Side-chain changes in a minibinder against a Caloranaerobacter (2Fe-2S)-binding protein

A tyrosine stood out on one helix of the target, a (2Fe-2S)-binding protein from Caloranaerobacter, offering both an aromatic ring to lean on and a partner for hydrogen bonding. The starting design, a helical minibinder of 94 residues, laid its first helix across this tyrosine and a nearby loop, while its second helix faced a patch of charged residues.

Target sequence: MVDNKICPKCGKEGQYVENITVRNMIIECKMKEIGESDYYICMNEVCDIAYYNKEGKMFTKKDVKVPIWFKIGTKPKYICYCNKVTEEQIEKAIIEDGARNVKEVIEFTGAMKNGQCKIKNPTGKCCYDVVKKTVDRILEKIEQKSSI

Starting binder sequence: NQEDQELEDDLLKIKYMLNELEDLIEIVKGEKNKKRRKKRQKRMLKELAQKQKKLKKLERKHKKMSKKHKKMLMKLMKMTMRLMMMVLQQIKSN

The predicted pose of the binder on its target:
Amino acid sequence: MVDNKICPKCGKEGQYVENITVRNMIIECKMKEIGESDYYICMNEVCDIAYYNKEGKMFTKKDVKVPIWFKIGTKPKYICYCNKVTEEQIEKAIIEDGARNVKEVIEFTGAMKNGQCKIKNPTGKCCYDVVKKTVDRILEKIEQKSSI
Amino acid sequence: NQEDQELEDDLLKIKYMLNELEDLIEIVKGEKNKKRRKKRQKRMLKELAQKQKKLKKLERKHKKMSKKHKKMLMKLMKMTMRLMMMVLQQIKSN
């Protein structure tokens, strides 16, 4: 039995994803291939595998309805999928609208409002940590450029 | 301070996760496959119980929390219990 946490292509540890998420993420012509098992999402940014399960089923990025924000070369980079808030929109909220923290970014962009991440985010996870990480990174970058 | 910021982050994250579970309750109610519906409803109860445990742990860890954070924590505890009751009622109606 192969360890189902480990991506079969790149060998890195993936993240558990429920079947309901995968059923909402996979293109219609492959819906019958999903089965009833839960999955893992490959977290390696350079790997073309998106989902895999313990039975050896794999789906690639091409099989997923949405771009996966952490995969290299992906456009747009959605940080909040439910409201289609991109990395660029968060950057504009900070630079142009003066948002200084996650709460203000949420207020200015509409991120995380009316969330349905279980069925609209490719990880099925609440996007709070990704939003916070993105905000922190942008603020740090601005401080470095604005130093006198 | 750093502990106050960590508490606020944890509470905000739980808040957004509970809001998502609330919306998911309605989506799952409409699931036509009875086996998948019951499976997801049972998982939602487990997730809500885990959030309740996390909130109680945060209350114990941060005994001197601000009035703002204490109010938010109590609100989230009440919401968690309300959502559990909603899911239980849906299971009873299946």

Every structure here was predicted, and every verdict on binding was computed from those models rather than measured. Each mutant was made from the best design so far, called the incumbent, and compared with it.

The first mutant carried Gly30Asp, at a position in the binder's first helix that had no steady contact with the target. Computed binding went down sharply, and the starting design stayed. The mutant could not be placed on the target with confidence, so no contacts were available to explain the loss.

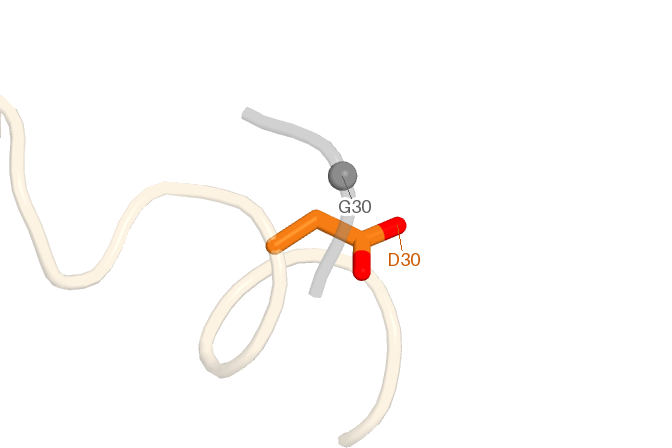
Gly30Asp is shown with the old residue in gray and the new in orange; target residues, blue in these close-ups, are too distant to appear here. Here and below, any dashes link polar atoms that lie close in one sampled model; some don't hold up in repeat predictions, and the text doesn't count them.

The next mutant combined Gly30Asp with Glu20Asp, also in the first helix, where the glutamate had rested against the target's Gly115, Cys117 and Cys126. It was a far poorer predicted binder and was dropped. Again no reliable bound arrangement emerged. Since Gly30Asp alone had been enough for a large loss, the pair revealed little about shortening residue 20.

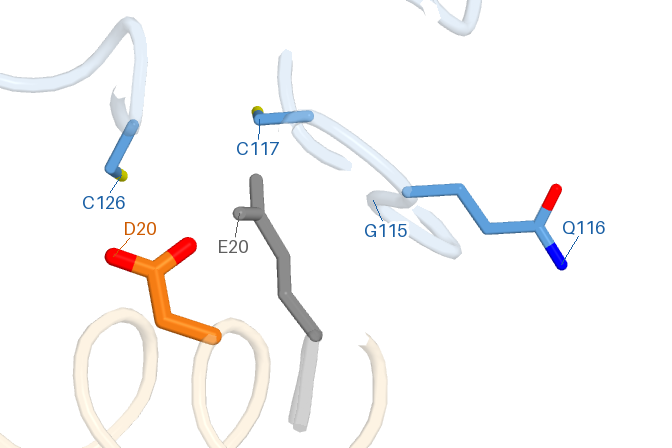
Glu20Asp is shown with target residues Gly115, Gln116, Cys117 and Cys126.

Lys13Val replaced a first-helix lysine that lay against the target's Tyr128 and formed a salt bridge with its Asp129. The result was a large predicted loss, leaving the incumbent in place. The model gave no trustworthy placement, but valine cannot form that bridge, and its short, branched side chain is also less comfortable in a helix. Either could have contributed.

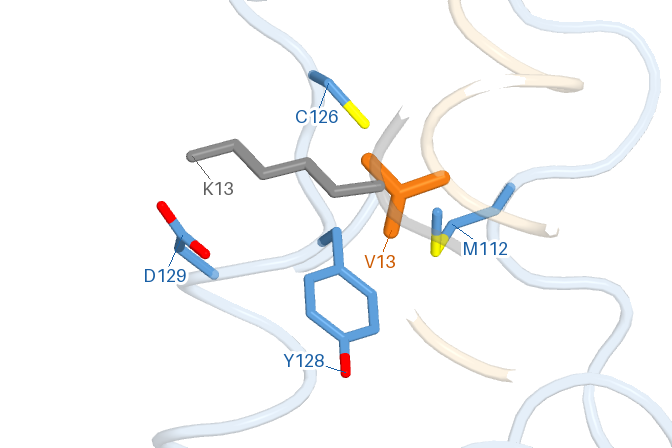
Lys13Val is shown with the target's Met112, Cys126, Tyr128 and Asp129.

In the second helix, Arg40Gln replaced an arginine that formed a salt bridge with target Glu18 while sitting near the positive charge of target Lys118. Computed binding went up greatly, and this mutant became the incumbent. The glutamine hydrogen-bonded to Glu18 and touched target Ile20, and the binder's Glu20 gained a hydrogen bond to the backbone of target Cys117. A neutral amide probably suited this spot because it could engage the acid without repelling the lysine. A salt bridge is best judged together with the other charges around it.

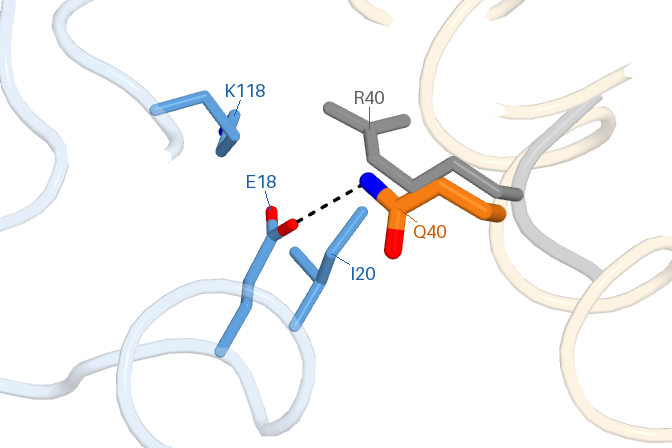
Arg40Gln is shown among the target's Glu18, Ile20 and Lys118.

With Gln40 carried forward, Lys13Tyr put an aromatic ring in place of the lysine that met target Tyr128 and Asp129. The change was predicted to impair binding and was not kept. The new tyrosine still touched Tyr128, and the binder's Tyr16 now did too, but the salt bridge was gone. Taken with the valine result, this suggested that nonpolar contact could not make up for the positive charge at position 13.

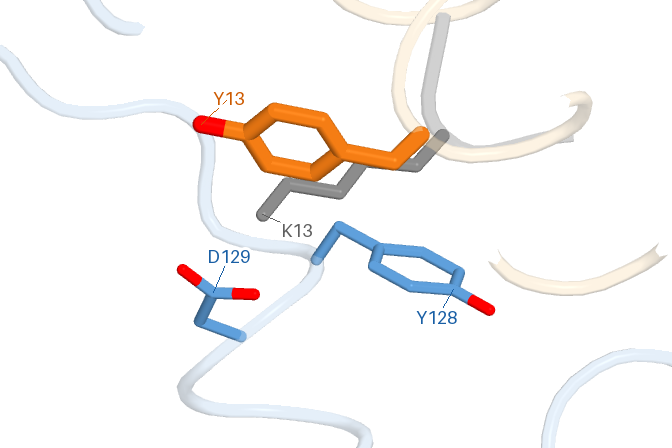
Lys13Tyr is shown beside target Tyr128 and Asp129.

Glu20Ser shortened a residue that now lay along target Gly115, Gln116 and Cys117, with hydrogen bonds to the latter two. Computed binding was essentially unchanged, so the incumbent stayed. Serine kept the hydrogen bond to the Cys117 backbone, and its own backbone bonded to that of Gly115. Nearby contacts shifted, with the binder's Tyr16 leaving target Ile106 and its Ile27 trading target Gln116 for Ile119. A small polar residue apparently served here as well as a long acidic one.

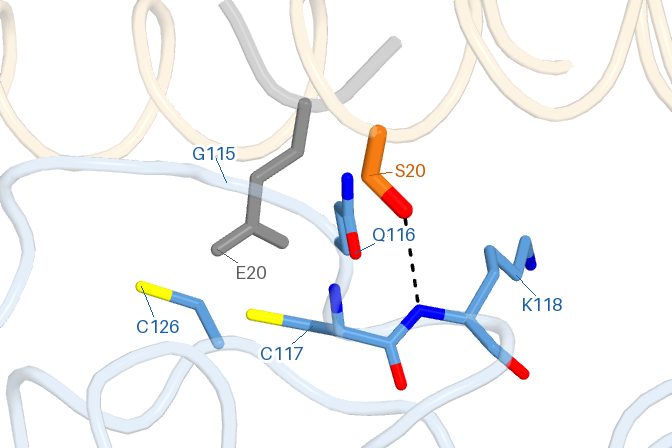
Glu20Ser is shown with the target's Gly115 through Lys118 and Cys126.

Leu24Val and Lys68Val came together. The leucine, in the first helix, touched target Lys118, and the lysine, in the third, sat near the like charge of target Lys103. Predicted binding held level, and neither change was retained. Val24 still reached Lys118, whereas Val68 had no lasting contact. The binder's Glu20 picked up target Cys126 but lost its hydrogen bond to Cys117. Any relief from removing the repulsion may have been small or offset by the other change.

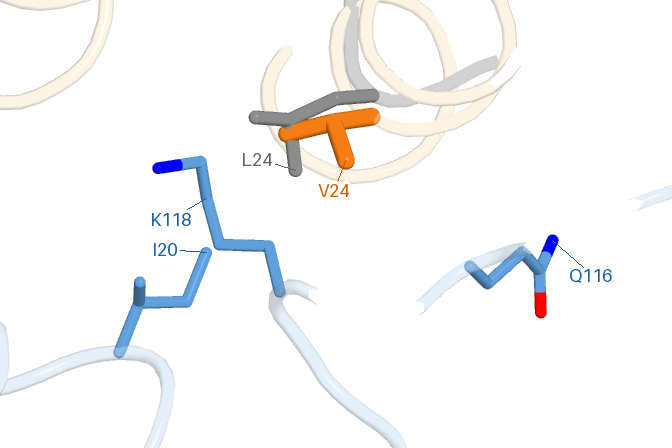
Leu24Val is shown with target Ile20, Gln116 and Lys118.

Another mutant joined Asp23Arg with Gln40Glu. The binder's Asp23, in the first helix, only grazed target Gly115 and Gln116, while Gln40 engaged target Glu18 and Ile20. Computed binding fell steeply, and the pair was discarded. No dependable complex was predicted. Glutamate at position 40 would have put a negative charge beside Glu18, and a bulky arginine might have crowded the loop, but the two effects could not be separated.

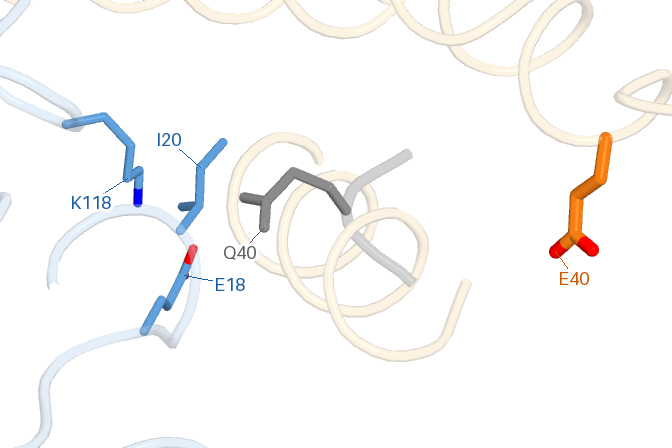
Gln40Glu, laid onto the incumbent's pose, is shown with target Glu18, Ile20 and Lys118.

Glu8Asp trimmed a first-helix glutamate that formed a salt bridge with target Lys103. There was no appreciable predicted gain or loss, and Glu8 stayed. The shorter aspartate made no steady contact, while the binder's Leu12 came against Lys103. This bridge seemed dispensable, as exposed ion pairs often are when water competes for both partners.

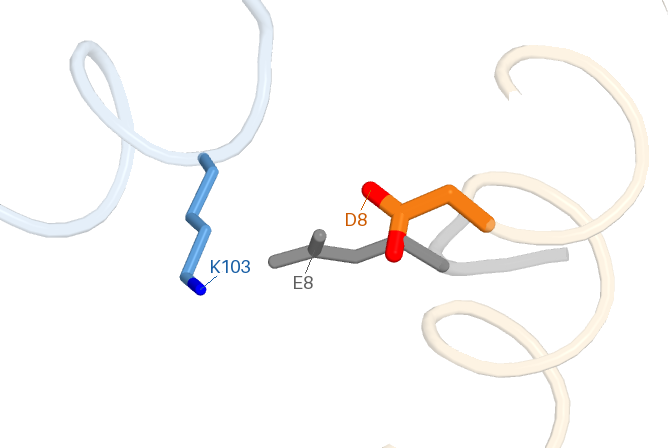
Glu8Asp is shown with the target's Lys103.

Met17Glu and Glu20Asp altered neighboring turns of the first helix. The methionine had touched target Cys126, and the glutamate had lain along target Gly115 through Cys117. This mutant was a better predicted binder and became the incumbent, adding both changes to Gln40. Glu17 still touched Cys126, and Asp20 met Gly115 and Cys117 without the former hydrogen bonds. Elsewhere, the binder's Tyr16 gained contact with target Tyr128, and its Ile27 with target Ile119. The helix may have settled more snugly, though neither change could be credited alone. Glu20Asp had also appeared in a much poorer mutant, which illustrates how a companion change can obscure what a position tolerates.

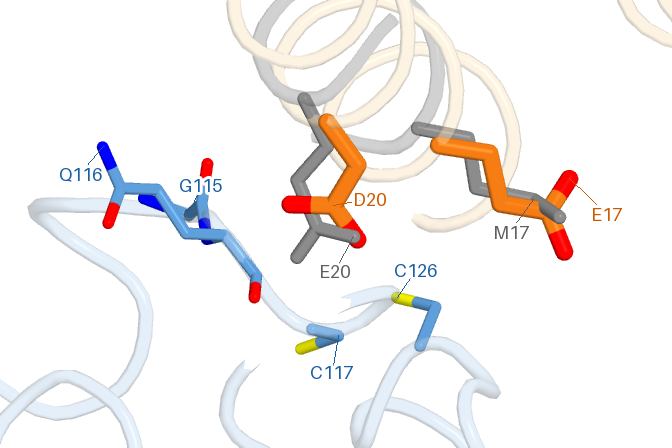
Met17Glu and Glu20Asp are shown with target Gly115, Gln116, Cys117 and Cys126.

Arg60Lys exchanged one positive residue for another at a second-helix position with no regular target contact. Computed binding stayed about where it was, as did the incumbent. The lysine made no steady contact either, so a conservative swap away from the interface presumably had little to act on.

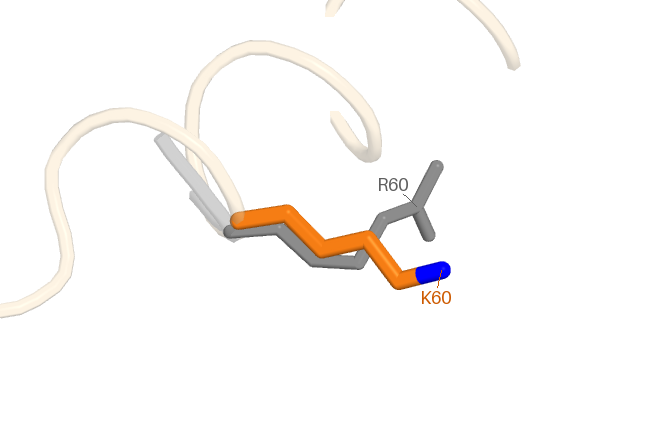
Arg60Lys is shown with no target residue near enough to draw.

Asp9Ala and Asp20Leu replaced two first-helix acids with nonpolar residues. Asp9 had hydrogen-bonded to target Tyr128 and touched target Lys132, while Asp20 sat against target Gly115 and Cys117. A large predicted loss followed, and both aspartates stayed. Ala9 bonded to Tyr128 only through backbone and no longer reached Lys132. Leu20 spread onto target Gln116 and Cys126 as well, while the binder's Asp23 lost touch with Gln116. The cost could have come from removing the acid at position 9, from pressing a greasy side chain against polar backbone, or from both. Broader contact did not guarantee better predicted binding.

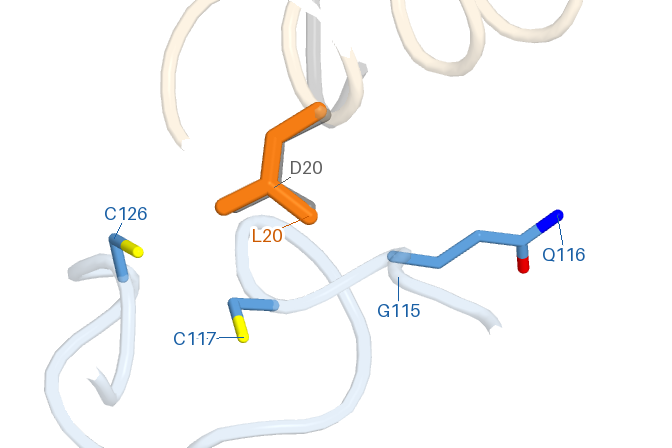
Asp20Leu is shown with the target's Gly115, Gln116, Cys117 and Cys126.

Glu17Gln removed the charge from the binder residue beside target Cys126 while preserving its shape. The mutant was an equivalent predicted binder, and Glu17 was retained. Glutamine made the same contact, suggesting that the earlier gain had not depended on a negative charge at this position.

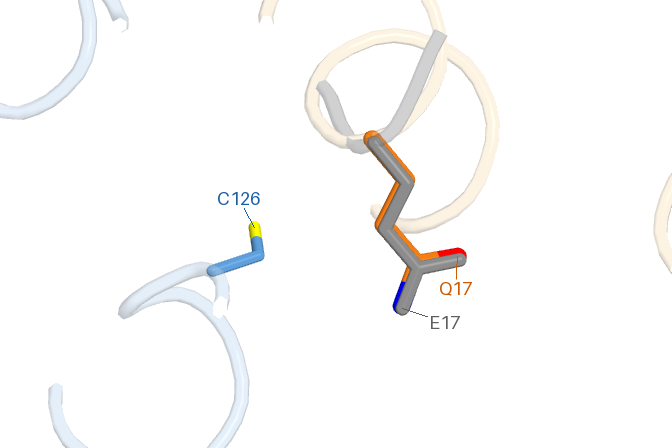
Glu17Gln is shown next to target Cys126.

Lys13Asn was paired with Arg36His. The lysine had touched target Tyr128 and bridged to Asp129, and the second-helix arginine had bridged to target Glu36 while lying against the like-charged target Arg23. Computed binding went down, and the incumbent stood. Asn13 touched only Tyr128, while His36 stayed against Arg23 and hydrogen-bonded to Glu36. The binder's Glu47 gained a salt bridge to target Lys118 but also neared the negative charge of target Glu18. Losing the Asp129 bridge was a likely cause, in line with the other replacements of Lys13, although the histidine's share remained unknown.

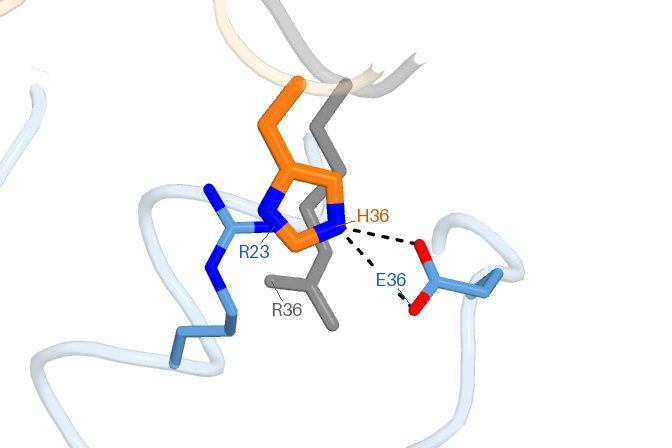
Arg36His is shown with the target's Arg23 and Glu36.

Asp23Asn turned an acid into an amide at a first-helix position that now rested against target Gln116. The change was predicted to improve binding, and the mutant became the incumbent. Asn23 formed a hydrogen bond to the backbone of target Gly115. The asparagine side chain can donate a hydrogen bond to a backbone carbonyl, which a charged aspartate cannot, and this plausibly explained the gain.

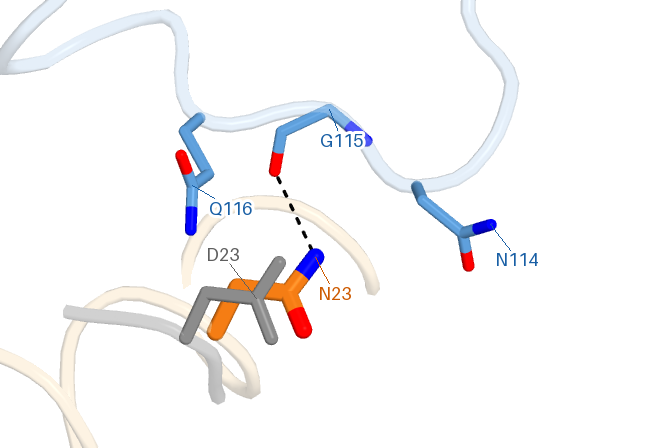
Asp23Asn is shown with target Asn114, Gly115 and Gln116.

That mutant was the best of the series. It carried Met17Glu, Glu20Asp, Asp23Asn and Arg40Gln, and was a far better predicted binder than the start, with a confidently modelled interface.

Final binder sequence: NQEDQELEDDLLKIKYELNDLENLIEIVKGEKNKKRRKKQQKRMLKELAQKQKKLKKLERKHKKMSKKHKKMLMKLMKMTMRLMMMVLQQIKSN

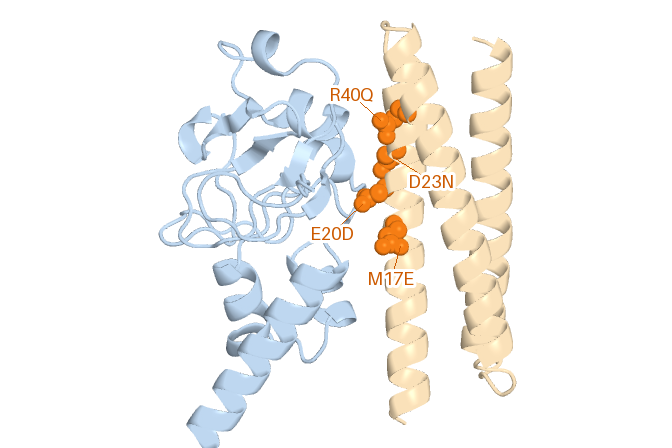
The final complex is shown with the target in pale blue, the binder in pale orange and the side chains that differ from the start as orange spheres.

The predictions favored a first helix that gathered Asp9, Leu12, Lys13 and Tyr16 around the target's Tyr128, with Asp9 pairing with target Lys132 and Lys13 with target Asp129. Every mutant lacking Lys13 was a poorer predicted binder. The binder's Leu12, Tyr16 and Ile27 supplied nonpolar contact but were never varied, and position 24 appeared to accept leucine or valine. Facing target Gly115 through Cys117, the models preferred compact polar residues, with aspartate or serine acceptable at binder position 20 and asparagine favored at 23. Glutamate and glutamine served equally at position 17.

On the second helix, the predictions favored neutral glutamine at position 40, between the target's oppositely charged Glu18 and Lys118, while the binder's Arg36 and Arg43 paired with target Glu36 and Asp38. They argued against aspartate at binder position 30 and arginine at 40. Less certainly, because the changes came in pairs, they also disfavored arginine at 23 with glutamate at 40, and nonpolar replacements at 9 and 20.